The target is a TIR domain-containing protein from Streptococcus.

Target sequence: MSKYNKLNKFMIEEFLKRTPYKLLAKEGSSGNLKARFKLENGNINFYSNGSITTDGKEALKLSQLLDHWNDTITNLQKTIFIVYAFQNRKKKDEVQQLLLEWGFKVEVMEDRAGNGVSLLNKLEKSVAKADYGIVLLSPDIEIEPGKFLPRPNVMMELGMLLGYLKDVENRISIINYKTDKADVEIASDILGVAYEEYNPATIATKLMNEVYHLYEFDGVIDY

Starting minibinder sequence: NYYIEKSYRALADPDINAKAVKELVAEVEVEVKTANPEDRAELEELLIALATLFMHRLPREILDQ

All structures and binding outcomes described here are computational predictions, not measurements.

In the first trial, with F54→A in the binder, predicted binding gets worse. F54, in helix 3, lies against target M208 and Y212, whereas alanine keeps no stable contact and the binder docks differently. The ring probably helps seat the binder on this hydrophobic patch.

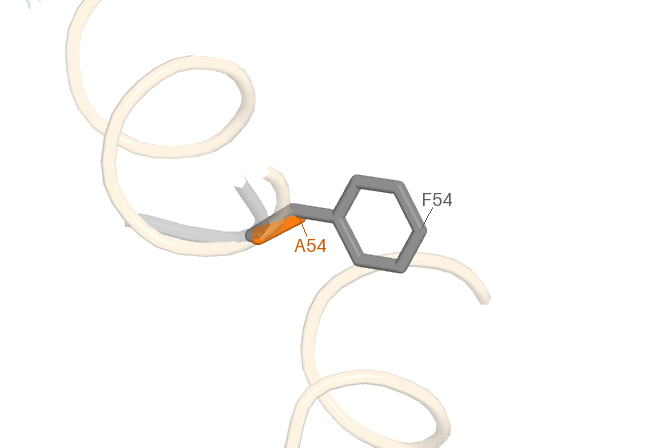
F54→A, with the old binder overlaid on the new pose and no target residue near enough to draw; close-ups show old side chains in gray, new ones in orange and target residues in blue. Here and below, any dashes link polar atoms that lie close in one sampled model; only those that persist from model to model count as bonds in the text.

As a result of F54→L + E61→M, both in helix 3, predicted affinity decreases. Leucine still reaches target M208 and Y212, while M61 trades a hydrogen bond to target Y223 for contact with Y212. Binder L58 also loses Y223, and binder R60 loses its backbone hydrogen bond to target R18. Lost polar bonds may contribute, but the two substitutions cannot be separated.

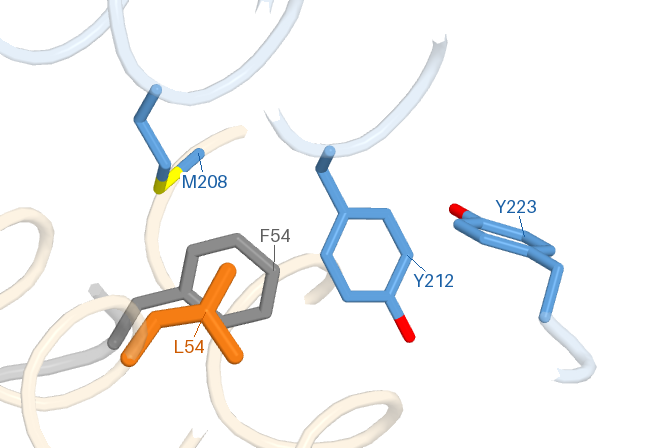
F54→L with target M208, Y212 and Y223.

The next trial, T52→P, is a large predicted regression from the best design so far. T52, in helix 3, touches target E101 and W102 and hydrogen-bonds to the latter; with proline, no reliable binding pose emerges. Proline lacks both the hydroxyl and a backbone NH, so it probably removes that bond and distorts the helix.

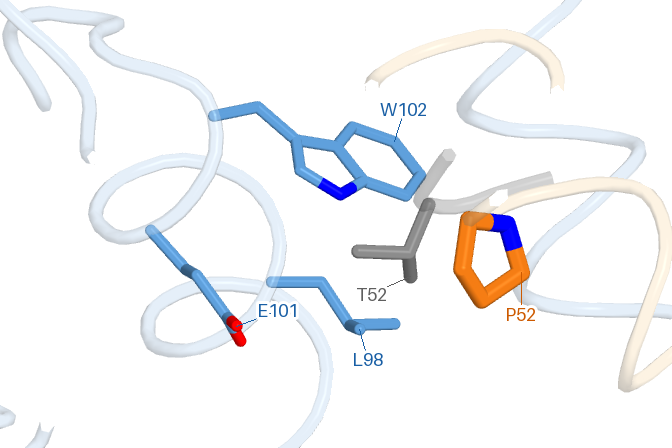
T52→P with target L98, E101 and W102.

Judged against the best design so far, E44→N + L58→M in helix 3 confers diminished predicted binding. N44 preserves the contact with target A201. M58 keeps target Y212 and Y215 but lacks leucine's contacts with I221 and Y223, and binder E61 loses its bond to Y223. Branched leucine may suit these tyrosines better, although removing the charge at binder position 44 could also matter.

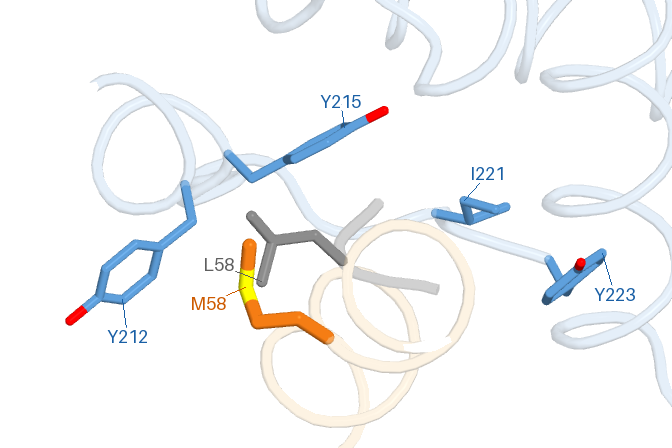
L58→M with target Y212, Y215, I221 and Y223.

With E5→D + V25→T, binding is predicted to get better. Binder position 5, in helix 1, has no lasting target contact in either form. In helix 2, V25 touches target T205 and M208, while the similarly sized, more polar threonine touches only T205. Binder L58 and I62 also lose target I221. These contacts do not explain the gain, and neither substitution can be credited alone. Both are carried forward in the new best design so far.

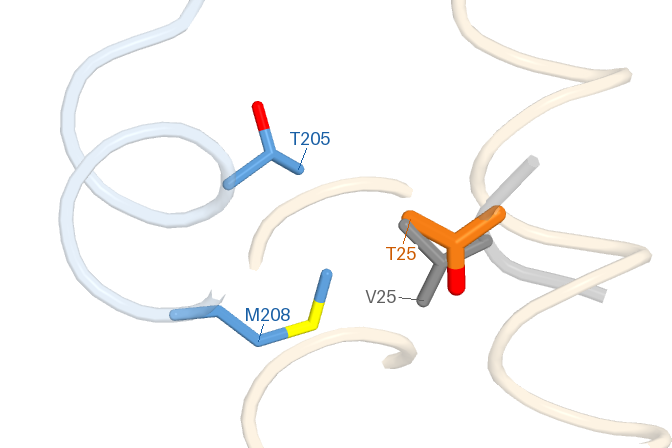
V25→T with target T205 and M208.

M55→F causes a large decrease in predicted affinity. M55, in helix 3, sits among target W102, F104, M208, Y212 and Y215. Phenylalanine gains V211 but gives up both tyrosines, and binder L58 loses Y212 as well. Flexible methionine apparently follows the shape of this aromatic pocket better than a rigid ring does.

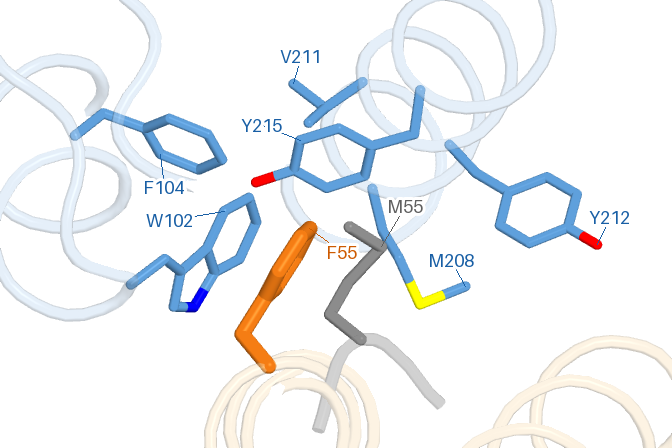
M55→F with target W102, F104, M208, V211, Y212 and Y215.

L47→I + F54→I marks a large predicted step back from the best design so far. In helix 3, L47 rests against target T205, and F54 against M208, Y212 and Y223. The variant cannot be placed on the target with confidence. Isoleucine branches next to the backbone, which may hinder the fit at either position, but the trial does not show which.

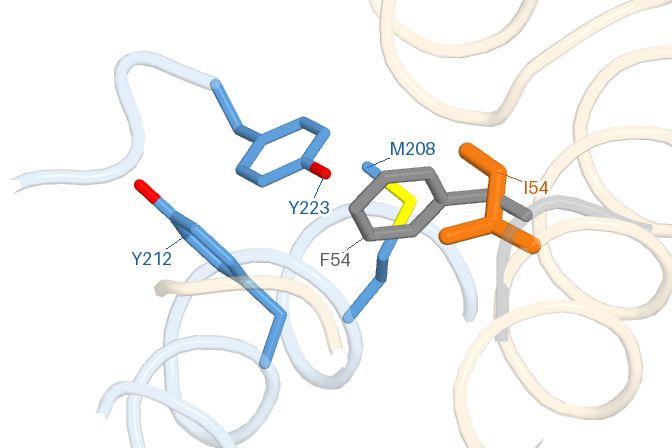
F54→I, overlaid on the earlier design's pose, with target M208, Y212 and Y223.

Relative to the best design so far, N17→S + M55→F weakens predicted binding. Binder position 17 lies in a loop and makes no persistent target contact before or after. F55 again loses target Y212 and Y215, consistent with a poor fit for the ring, and binder A51 shifts from target A204 and T205 toward W102. The setback is smaller than with M55→F alone, for reasons the contacts leave unclear.

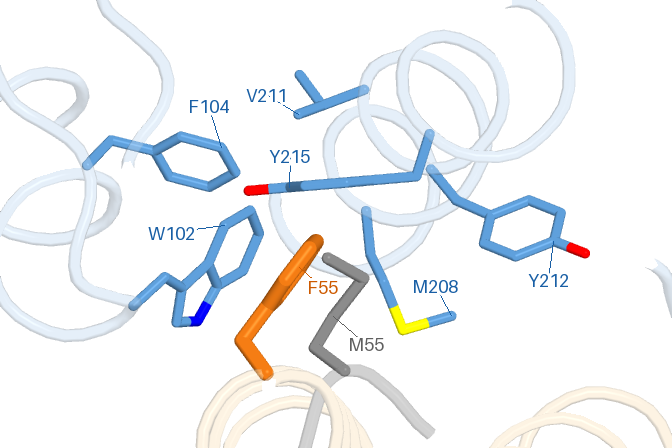
M55→F with target W102, F104, M208, V211, Y212 and Y215.

When it comes to R40→K, predicted binding gets worse. This helix 3 position keeps its positive charge, and neither side chain steadily touches the target. The only contact change is that binder I62 gains target V220, which does not account for the decline.

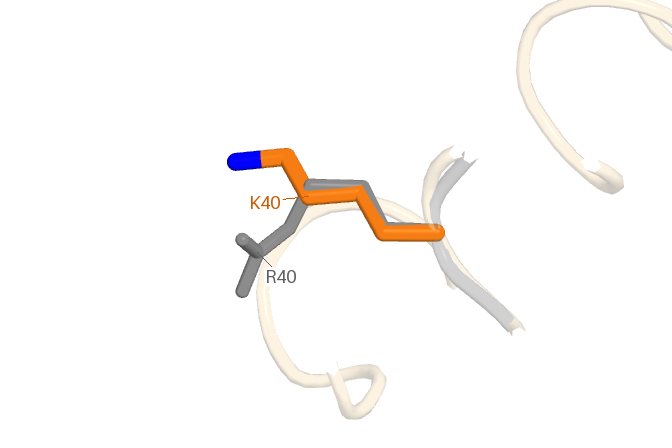
R40→K, with the old binder overlaid on the new pose and no target residue near enough to draw.

As a result of F54→Y, predicted affinity falls sharply. The ring's contacts with target M208, Y212 and Y223 give way to an uncertain pose. Tyrosine adds only a hydroxyl, which may be crowded or buried without a partner. Together with the smaller replacements, this suggests that the patch closely matches phenylalanine in size and polarity.

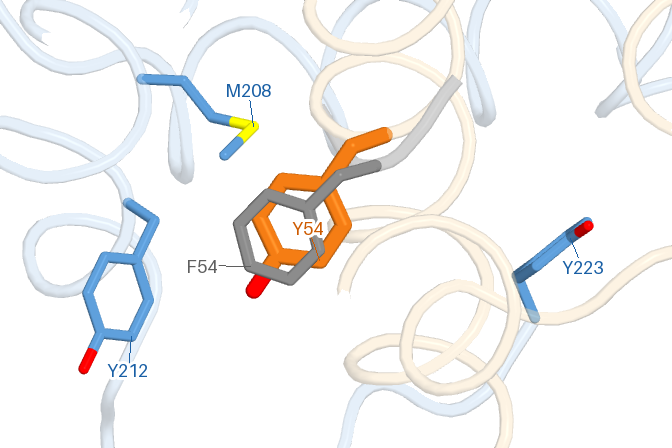
F54→Y with target M208, Y212 and Y223.

The I48→S trial is a predicted regression from the best design so far. I48, in helix 3, covers target A204, whereas serine only grazes A204 and L98. The small polar side chain probably leaves nonpolar surface uncovered, and renewed contacts of binder L58 and I62 with target I221 do not compensate.

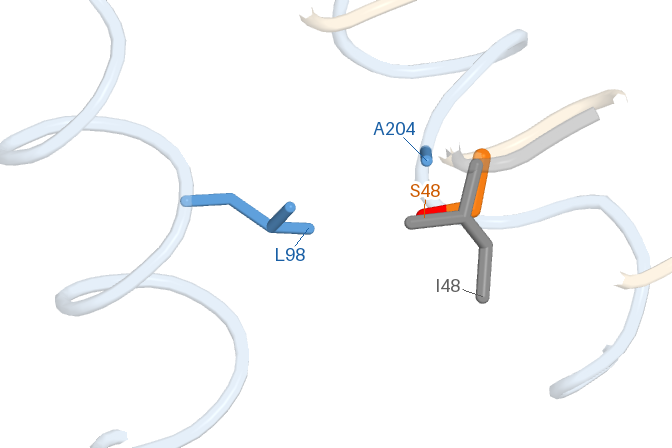
I48→S with target L98 and A204.

Judged against the best design so far, A51→V confers greatly diminished predicted binding. A51, in helix 3, nestles against target A204, T205 and M208, and the valine variant has no dependable pose. The two helices probably approach too closely here to admit extra methyl groups.

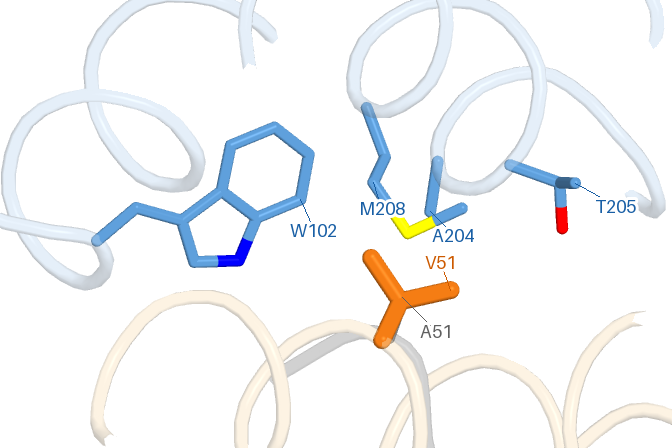
A51→V with target W102, A204, T205 and M208.

With E29→K, predicted binding gets much worse. E29, in helix 2, touches and hydrogen-bonds to target T205; with lysine, the binder's placement becomes uncertain. Lysine cannot accept a hydrogen bond as the carboxylate does, and its positive charge may be repelled by nearby target K206.

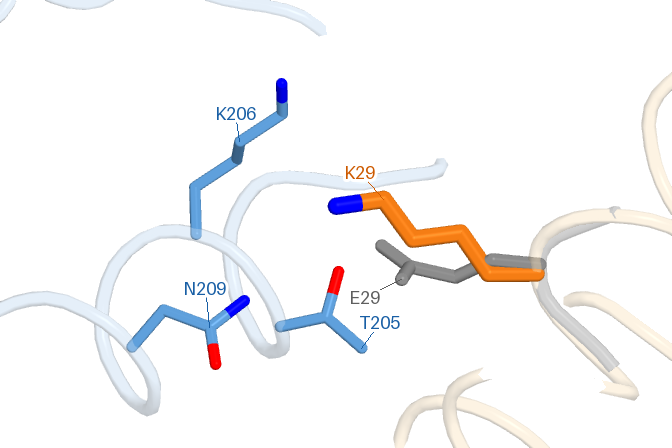
E29→K, overlaid on the earlier design's pose, with target T205, K206 and N209.

Following T25→Y, predicted affinity drops steeply. T25 touches target T205, but tyrosine yields no convincing arrangement of the complex. Since valine and threonine are both accommodated, the space between binder helix 2 and the target is probably too narrow for a large ring.

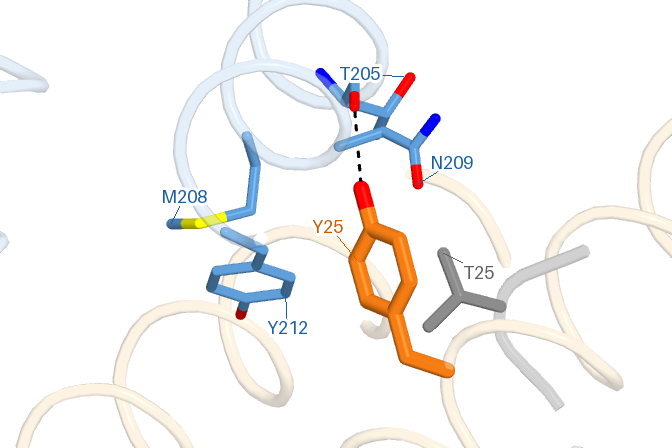
T25→Y with target T205, M208, N209 and Y212.

L58→I + E61→N is a major predicted regression from the best design so far. I58 retains target Y212 and Y215 but loses Y223. The shorter N61 forfeits the hydrogen bond to Y223 and merely brushes target R18, E216 and I221, and the pose shifts. Releasing Y223 at both positions is a plausible cause, though neither substitution is tested alone.

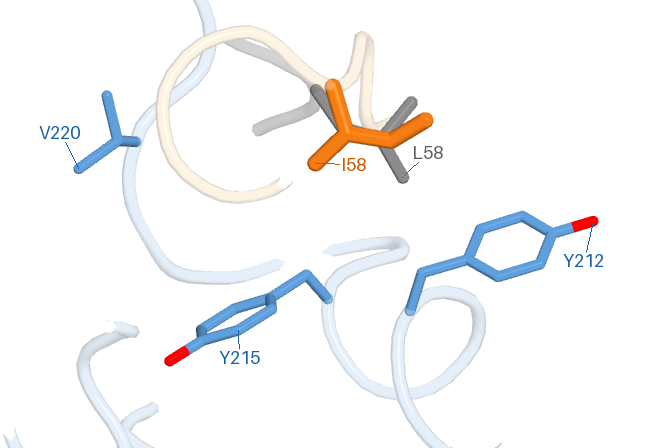
L58→I, with the old binder overlaid on the new pose, and target Y212, Y215 and V220.

Compared with the best design so far, P59→L confers improved predicted binding. P59, in helix 3, touches target Y215; leucine keeps that contact and extends to target F10. Binder H56 gains packing and another hydrogen bond with target E101, and binder L63 reaches target I73, although binder L58 loses Y215. Leucine probably fills more of this hydrophobic site and, by restoring a backbone NH, may let the helix settle better. The substitution is carried forward.

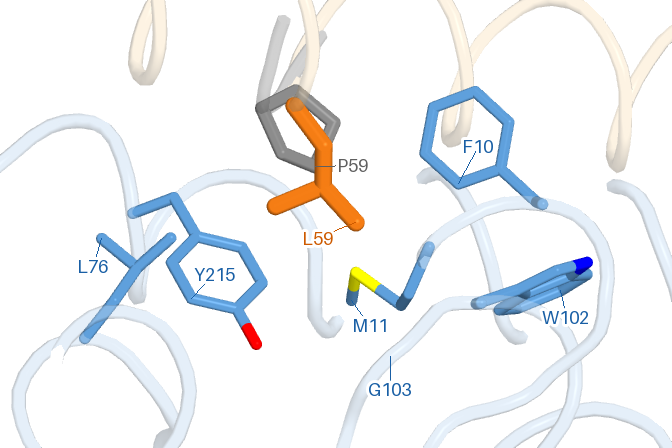
P59→L with target F10, M11, L76, W102, G103 and Y215.

With I62→L, predicted binding stays about where it was. Both side chains, late in helix 3, contact target L76 and Y215. Leucine exchanges target I221 for F217, and binder L58 regains Y215. One hydrophobic contact seems to offset another, and the best design so far keeps I62.

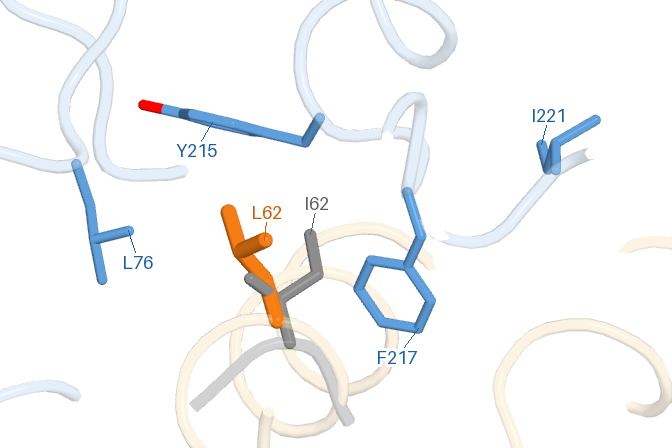
I62→L with target L76, Y215, F217 and I221.

The best design overall carries E5→D + V25→T + P59→L. It is predicted to bind far better than the starting design, with a confidently modelled interface.

Final sequence: NYYIDKSYRALADPDINAKAVKELTAEVEVEVKTANPEDRAELEELLIALATLFMHRLLREILDQ

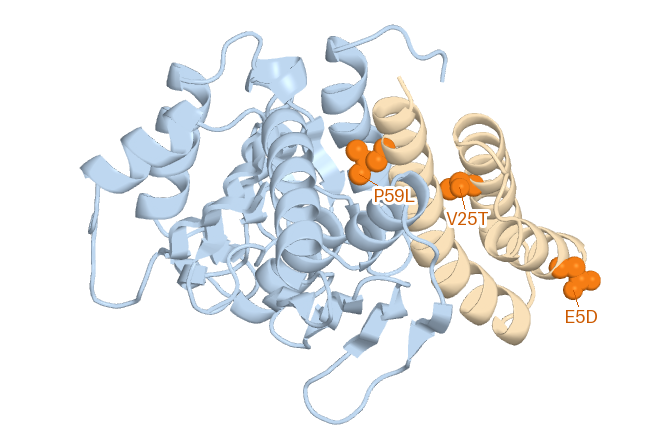
The final complex, with the target in pale blue, the binder in pale orange and side chains that differ from the start as orange spheres.

Against this target, the predictions favor a binder whose helix 3 lays closely fitted hydrophobic side chains along a surface rich in aromatic residues. At its center, they favor binder F54 against target M208, Y212 and Y223, and flexible M55 in the pocket lined by target W102 and F104. Binder L59 reaches target F10 and Y215, I48 covers target A204, and position 62 accepts either isoleucine or leucine against target L76. Small side chains are preferred at binder positions 51 and 25, near target T205, although T25 is not a steady contact in the final model. Binder L47, L58 and E61 are worth keeping, with the caveat that they were changed only in pairs.

The predictions also favor retaining the hydrogen bonds from binder E29 to target T205 and from binder T52 to target W102. The final model adds support from binder H56 bonding to target E101, and from salt bridges of binder R60 and D64 with target E14 and R18, respectively, though these binder residues were never varied. The changes to avoid are added bulk at binder positions 25 and 51, lysine at 29, a small polar residue at 48, proline at 52 or 59, a smaller or hydroxylated side chain at 54, and phenylalanine at 55.